Q: What are the target and the starting design?

A: The target is a DUF4160 domain-containing protein from Lachnospiraceae: MPVPQFNCFFGLRIFYWSKEGRPLEPIHFHVAKRPREHSTKVWILEDRSLKVEYISDDIDKKTLSRVLVMMEQYVNEYISEWEDFFGERATYIKDH

The starting design is a 91-residue minibinder: MEEYEASLDEEEGFLVVETSEGYTLEISLKDYNVILRLRGDELSVSVTRFEGDEALVRTARRPATLEEAIELAERFIEAYRKGEDLYEVLQ

Backbone model:
């Protein structure tokens, strides 16, 4: 499982899975104390804001909010690392 | 090690942390978390709204003093009490 350079804040780890489906999903990262299936999923939106698809039940929401603020500061680095790993431009979910 | 609690209003969930680099104000509400980070004269305001297991973070940046950051934090609390959309306070 690959990890970005800025991958730990407030005791939580940020990571992403290798591509398993086709086509590649829109850019997203997971947040967990210990990486596992169904870890909290975070989309990066085209405007660089972050949207949480689901929060796993082992994550404190206040701690997650602090982690999200830190992730947002490195969002361009996350995008570059995703694109370098998968070898293609990131796509983004559409959100209101 | 640089974060420490400066004040807390339990009903409002208002927290101020002073570090060597500046201030962080955090407002914990039932379905929002608002974090204001003041570093030098730049204020970053991040609003996270929770809906069940989902959340969305929006951030705006503006120049501010500490007094203005505190005033903005109080505006968020007042807007929440009125049932307003806190993303609109970011304008």
């Amino acid at each position: 499982m690959p990890v970005p350079q800025f991958n730990c804040f407030f005791g939580l780890r940020i990571f992403y899975w290798s591509k398993e489906g086709r086509p590649l999903e829109p850019i997203h990262f997971h947040v967990a104390k210990r990486p596992r299936e169904h870890s909290t999923k975070v989309w990066i939106l085209e405007d660089r804001s972050l949207k949480v698809e689901y929060i796993s039940d082992d994550i404190d929401k206040k701690t997650l909010s602090r982690v999200l603020v830190m992730m947002e500061q490195y969002v361009n680095e996350y995008i570059s690392e995703w694109e370098d790993f998968f070898g293609e431009r990131a796509t983004y979910i559409k959100d209101h | 090690m640089e974060e420490y609690e400066a004040s807390l209003d339990e009903e409002e969930g208002f927290l101020v942390v002073e570090t060597s680099e500046g201030y962080t104000l955090e407002i914990s509400l039932k379905d929002y978390n608002v974090i204001l980070r003041l570093r030098g004269d730049e204020l970053s305001v991040s609003v996270t709204r929770f809906e069940g297991d989902e959340a969305l973070v929006r951030t705006a940046r503006r120049p501010a003093t500490l007094e203005e950051a505190i005033e903005l934090a109080e505006r968020f609390i007042e807007a929440y009490r009125k049932g307003e959309d806190l993303y609109e306070v970011l304008q």

All structures and outcomes here are computed predictions, not measurements, and real binding may differ.

Q: How does the binder sit?

A: Its fifth strand pairs with a target strand, binder A55 and V57 making backbone hydrogen bonds to target V52 and L50. Beside that, its sheet lies against a target helix, with binder E26, N33, I35 and F50 meeting target R66, S65, V69 and K61, respectively.

Q: Binder N33, on the third strand, rests against target S65. Should N33L be avoided?

A: Yes, predicted binding drops sharply, and the binder has no reliable placement. Leucine is similar in size but cannot hydrogen bond, so the spot beside the serine may need a polar group.

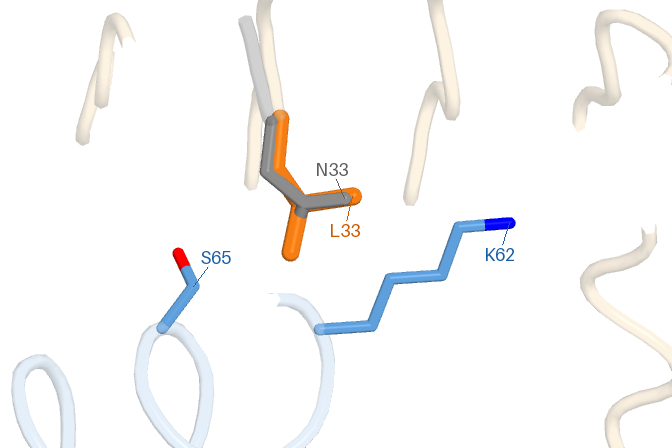
N33L near target K62 and S65, with the old side chain gray, the new one orange and target residues blue. Here and below, any dashes link polar atoms that lie close in one sampled model; the text follows the consensus of the predictions, so the two can differ.

Q: Binder E26, on the second strand, forms a salt bridge with target R66, while R58 on the fifth has no lasting contact. Can E26R/R58S out-bind the reference, the best design so far?

A: No, it is predicted to fall far short, with no clear docking position. Facing arginine with arginine probably turns attraction into repulsion, though R58S may contribute.

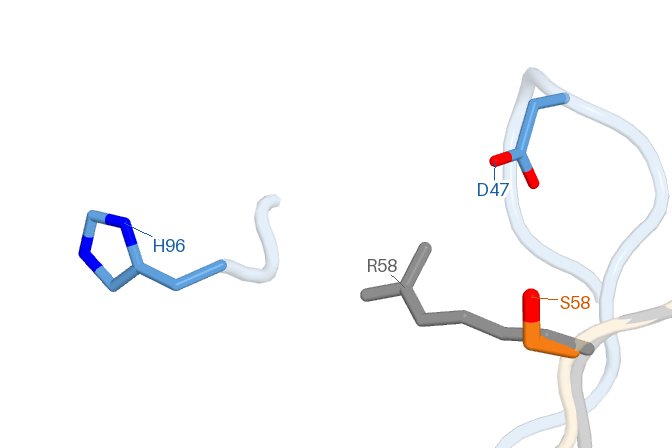
R58S, laid onto the earlier design's pose, near target D47 and H96.

Q: Binder E26 and N33 meet the target helix, and binder E54 grazes target V52 and E53. Could E26A/N33G/E54F boost affinity?

A: No, it likely reduces it greatly, and the modelled complex becomes uncertain. Stripping two polar side chains from the sheet is a plausible cause, and glycine also suits strands poorly, but the three effects cannot be separated.

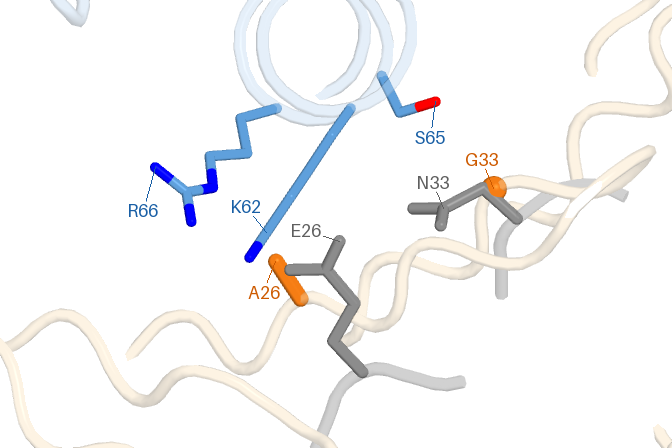
E26A and N33G near target K62, S65 and R66.

Q: Binder I35 lies against target R66 and V69, and F50, on the fourth strand, against target I55 and K61. Can I order I35M/F50L/E54N without worrying about losing binding?

A: No, binding is expected to drop steeply, and no convincing arrangement emerges. Positions 35 and 50 stay hydrophobic, so their shape may matter, although E54N could share the blame.

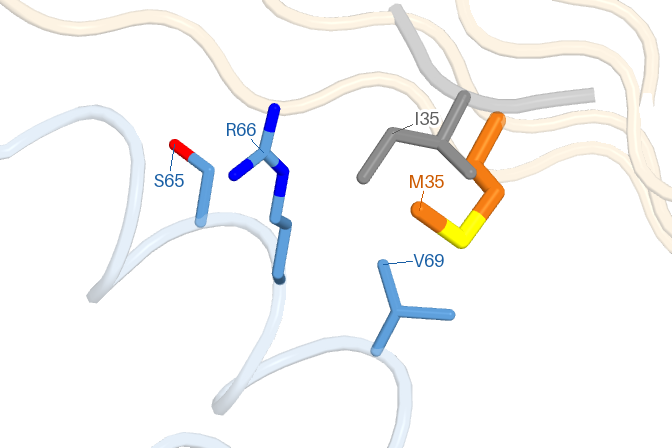
I35M near target S65, R66 and V69.

Q: Binder D53, in the loop after F50, touches target Y54 and bonds backbone to backbone with target I55. If I introduce F50E/D53W, does binding go down?

A: Yes, the prediction is far weaker, with the binder's position unresolved. Glutamate puts a charge against target I55, and tryptophan may strain the loop; either could be responsible.

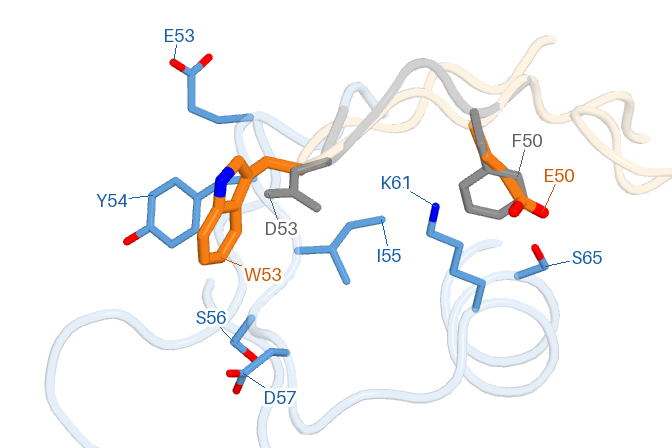
F50E and D53W, laid onto the earlier design's pose, near target Y54, I55 and K61.

Q: Does F50M alone, replacing the binder's ring against target I55 and K61, compromise recognition?

A: Yes, severely in the prediction, which finds no dependable fit. Leucine and glutamate also appeared only in much poorer variants, so the broad, rigid ring seems to cover the isoleucine and the lysine's carbon chain especially well.

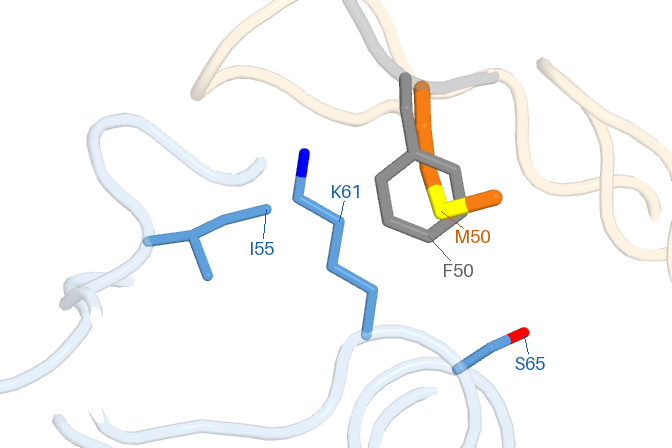
F50M near target I55, K61 and S65.

Q: On the binder's fifth strand, E54 makes little contact, V57 touches target L68, and T59 hydrogen bonds to target E72. Should E54R/V57S/T59R be avoided?

A: Not necessarily; it is predicted to be neutral, and the reference stays. Binder R54 forms a salt bridge with target E53, S57 hydrogen bonds to target E72 while keeping its strand pairing, and R59 reaches that glutamate's backbone. These polar gains may just offset the lost packing on target L68.

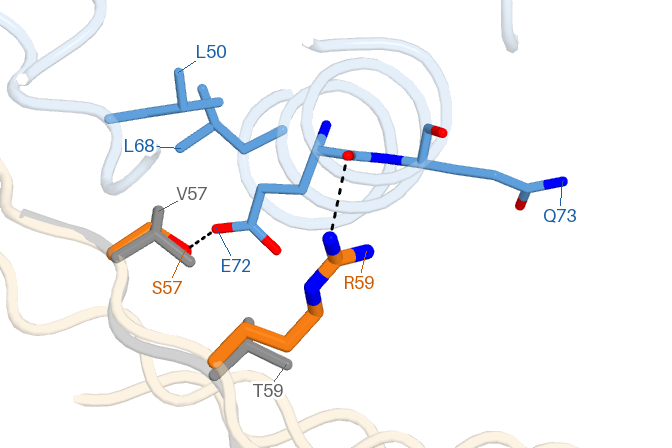
V57S and T59R near target L50, L68, E72 and Q73.

Q: Binder L56 leans on target K51, and R58 has no steady partner. Can L56T/R58W out-bind the reference?

A: No, it falls plainly short in the prediction. The threonine only brushes target L50 and K51, and the tryptophan hardly reaches target H96. Packing is apparently given up for little return, though neither substitution is isolated.

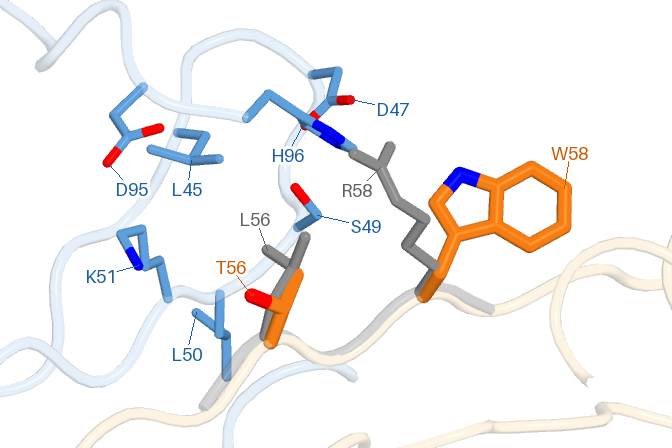
L56T and R58W near target L50, K51 and H96.

Q: Binder A55 pairs with and nestles against target V52, and E26 bridges to target R66. Could E26N/A55R boost affinity?

A: No, a large loss is likely, and the model cannot settle on a complex. Asparagine removes the charge that complements the target arginine, while a long side chain at 55 may crowd the paired strands.

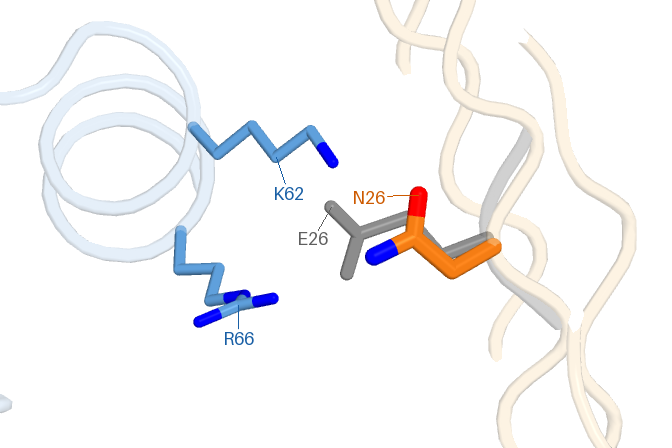
E26N, laid onto the earlier design's pose, near target K62 and R66.

Q: Binder E54 skims target V52 and E53, and L56 rests on target K51. Can I order E54R/L56M without risking binding?

A: Yes, binding should hold steady, leaving the reference unchanged. Methionine keeps the packing on target K51, and arginine again bridges to target E53. That bridge has now twice come without a net gain, perhaps because water competes for it.

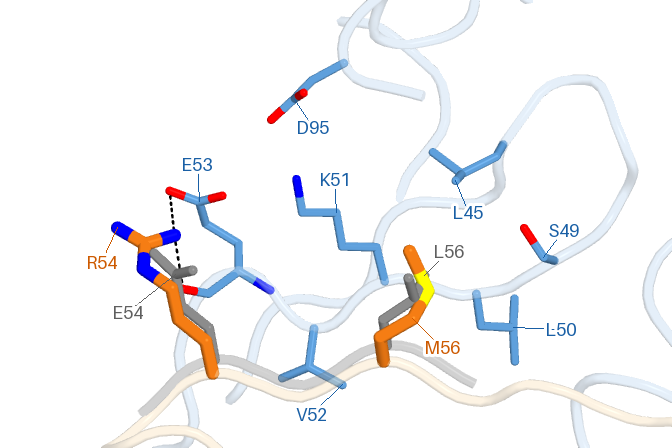
E54R and L56M near target K51, V52 and E53.

Q: Binder D53 contacts target Y54 and I55, and L56 covers target K51. If I introduce D53N/L56Q, does binding go down?

A: No, predicted binding goes up, and this becomes the reference. Binder N53 keeps the backbone bond to target I55, Q56 makes only glancing contacts, and binder N33 and T48 now hydrogen bond to target S65. Packing on target Y54 and L68 fades. Removing a negative charge near target E53 may help, but neither substitution can be credited alone.

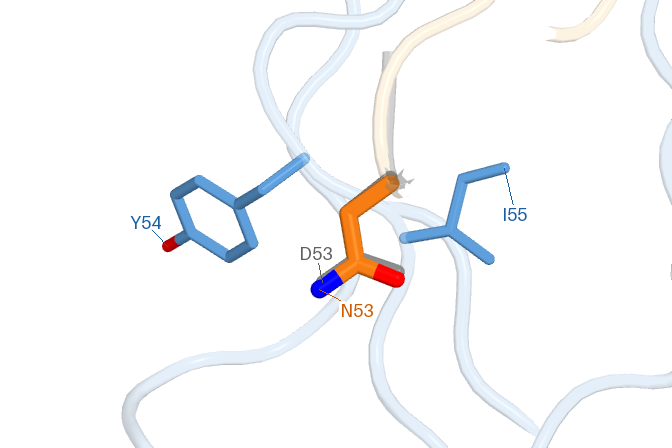
D53N near target Y54 and I55.

Q: Binder T48, on the fourth strand, now touches and hydrogen bonds to target S65. Does T48S compromise recognition?

A: Yes, it is predicted to suffer badly. Serine scarcely reaches target S65, and binder N33 loses its bond to that residue too. The hydroxyl is still there, so threonine's branching methyl probably matters, filling space or steadying the strand.

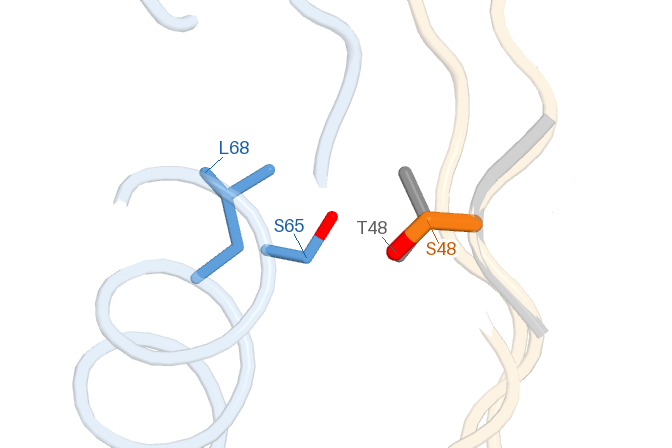
T48S near target S65 and L68.

Q: Binder N33 bonds to target S65, and A55 sits against target V52. Should N33V/A55I be avoided?

A: Yes, expected binding falls steeply, with no trustworthy placement. Valine cannot supply the side-chain hydrogen bond, and isoleucine may be too bulky for the gap alanine occupies.

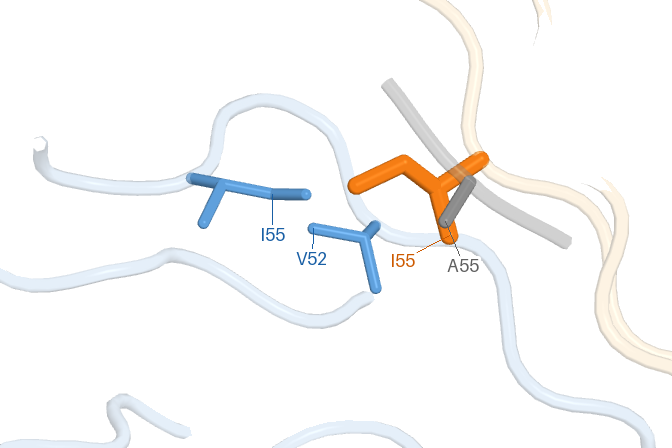
A55I, laid onto the earlier design's pose, near target V52 and I55.

Q: Binder E26 and N33 engage target R66 and S65. Can E26I/N33E out-bind the reference?

A: No, it is modelled as far weaker, and its docking is uncertain. Isoleucine cannot form the salt bridge, and an acid at 33 evidently does not make up for it. Glutamate is also longer than asparagine and may not fit.

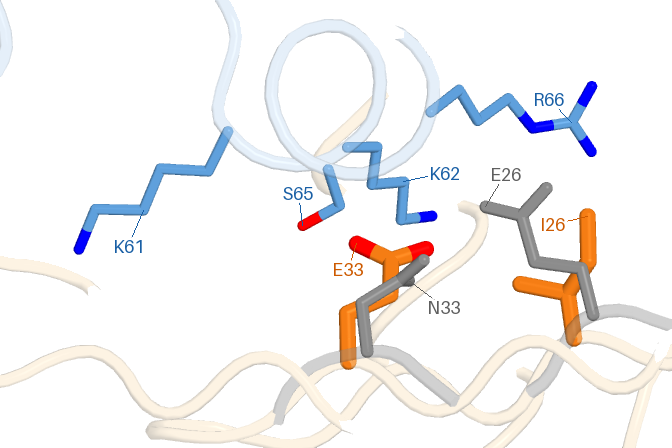
E26I and N33E near target K61, K62, S65 and R66.

Q: Binder N33 holds target S65, E54 lightly touches the target strand, and A55 meets target V52. Could N33D/E54K/A55V boost affinity?

A: No, it likely cuts it sharply, leaving no well-defined complex. Aspartate has asparagine's shape but cannot donate a hydrogen bond, and valine adds bulk at 55. Lysine seems less suspect, since arginine at 54 was tolerated.

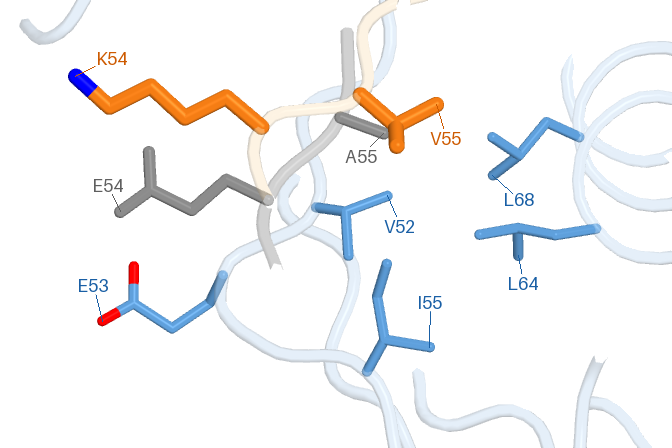
E54K and A55V near target V52, E53, I55, L64 and L68.

Q: In the reference, binder V57 has just its backbone bond to target L50. Can I order V57M without worrying about losing binding?

A: Yes, binding should improve greatly, and this is the new reference. Methionine keeps that bond and reaches target L68, V69 and E72, while binder R61 gains a salt bridge with target E72. The hydrogen bonds from binder N33, T48 and T59 disappear, so filling a largely hydrophobic patch beyond valine's reach seems to outweigh them.

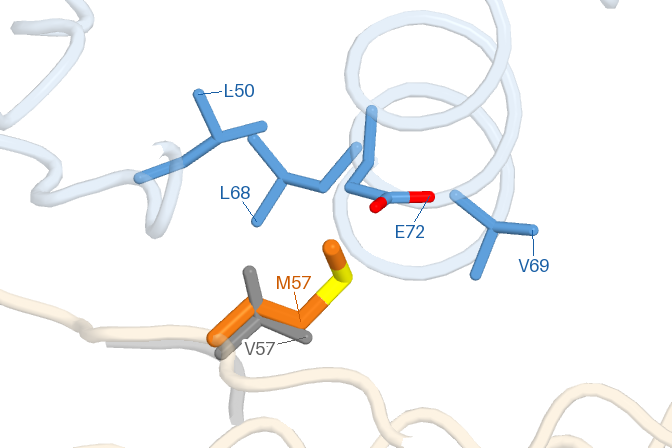
V57M near target L50, L68, V69 and E72.

Q: Binder S46, on the fourth strand, only grazes target V69. If I introduce S46G, does binding go down?

A: Yes, it drops in the prediction. Glycine makes no lasting contact, yet a few contacts appear elsewhere, so the interface does not explain the loss well. Glycine may loosen the binder's sheet.

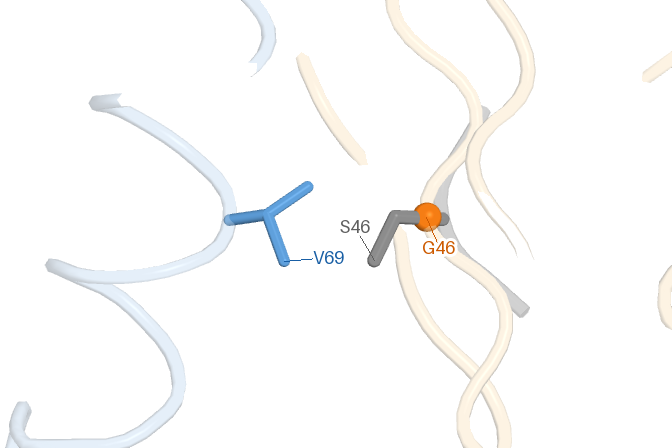
S46G near target V69.

Q: Binder T48 now just brushes target S65 and L68, E54 skims the target strand, and Q56 hydrogen bonds to target D95. Does T48I/E54T/Q56L compromise recognition?

A: No, predicted recognition improves, and all three enter the reference. The restored leucine lies on target K51, while binder I48 and T54 touch the target only lightly. Binder N33 now bonds to target S65 and the backbone of target K61, and M57 adds packing on target L50. Isoleucine and threonine both favor strands and may firm up the sheet, but individual contributions are unknown.

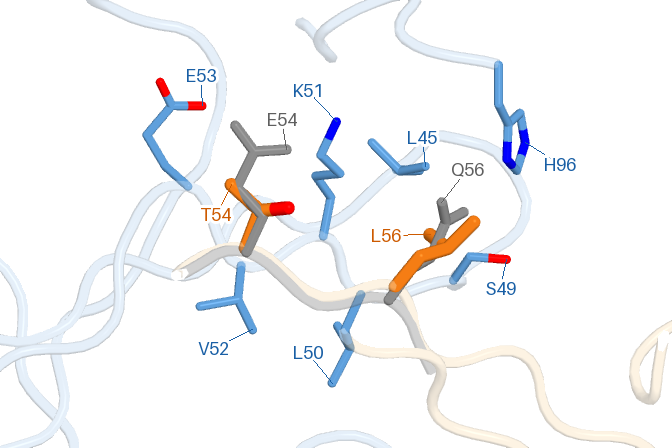
E54T and Q56L near target K51, V52 and E53.

Q: Binder K82 is in a helix and has no steady target contact. Should K82R be avoided?

A: Not necessarily; predicted binding is about level, and it is not carried forward. The arginine finds no partner either, as expected for a like-charged swap away from the interface.

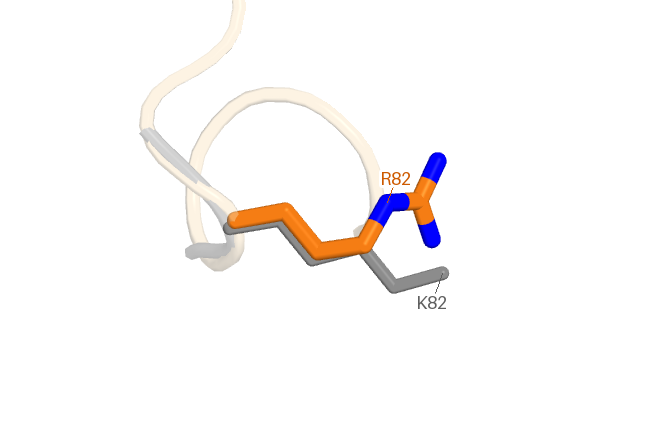
K82R, with no target residue close enough to be drawn.

Q: Which design is best overall?

A: The one carrying T48I/D53N/E54T/V57M, with leucine back at 56. It is predicted to bind far better than the start, with a confidently modelled interface: MEEYEASLDEEEGFLVVETSEGYTLEISLKDYNVILRLRGDELSVSVIRFEGNTALMRTARRPATLEEAIELAERFIEAYRKGEDLYEVLQ

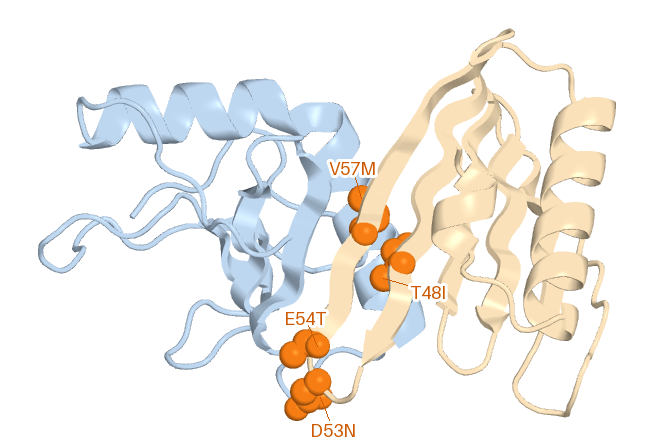
The whole final complex, with the target pale blue, the binder pale orange and side chains that differ from the start as orange spheres.

Q: What does this target want from a binder?

A: The predictions favor backbone pairing from binder positions 53, 55 and 57 to target I55, V52 and L50, with well-fitted side chains against the adjoining helix. The clearest evidence, from single substitutions, supports methionine at 57 to reach target L68 and V69, phenylalanine at 50 over target I55 and K61, and asparagine at 33 beside target S65. Position 48 appears to prefer a branched residue, threonine or isoleucine.

Less directly, they favor an acid at 26 facing target R66, a small residue at 55, isoleucine at 35 and asparagine at 53, though these were only changed in combinations. Binder R37 and R61 add polar contacts with target Q73 and E72 but were never varied. Positions 54 and 56 are more forgiving.

They argue against replacing the ring at 50, leucine at 33, serine at 48 and glycine at 46, and probably against losing the charge at 26 or adding bulk at 55. In these models, extra polar contacts do not guarantee a gain; the largest step comes from one hydrophobic side chain reaching farther across the target helix.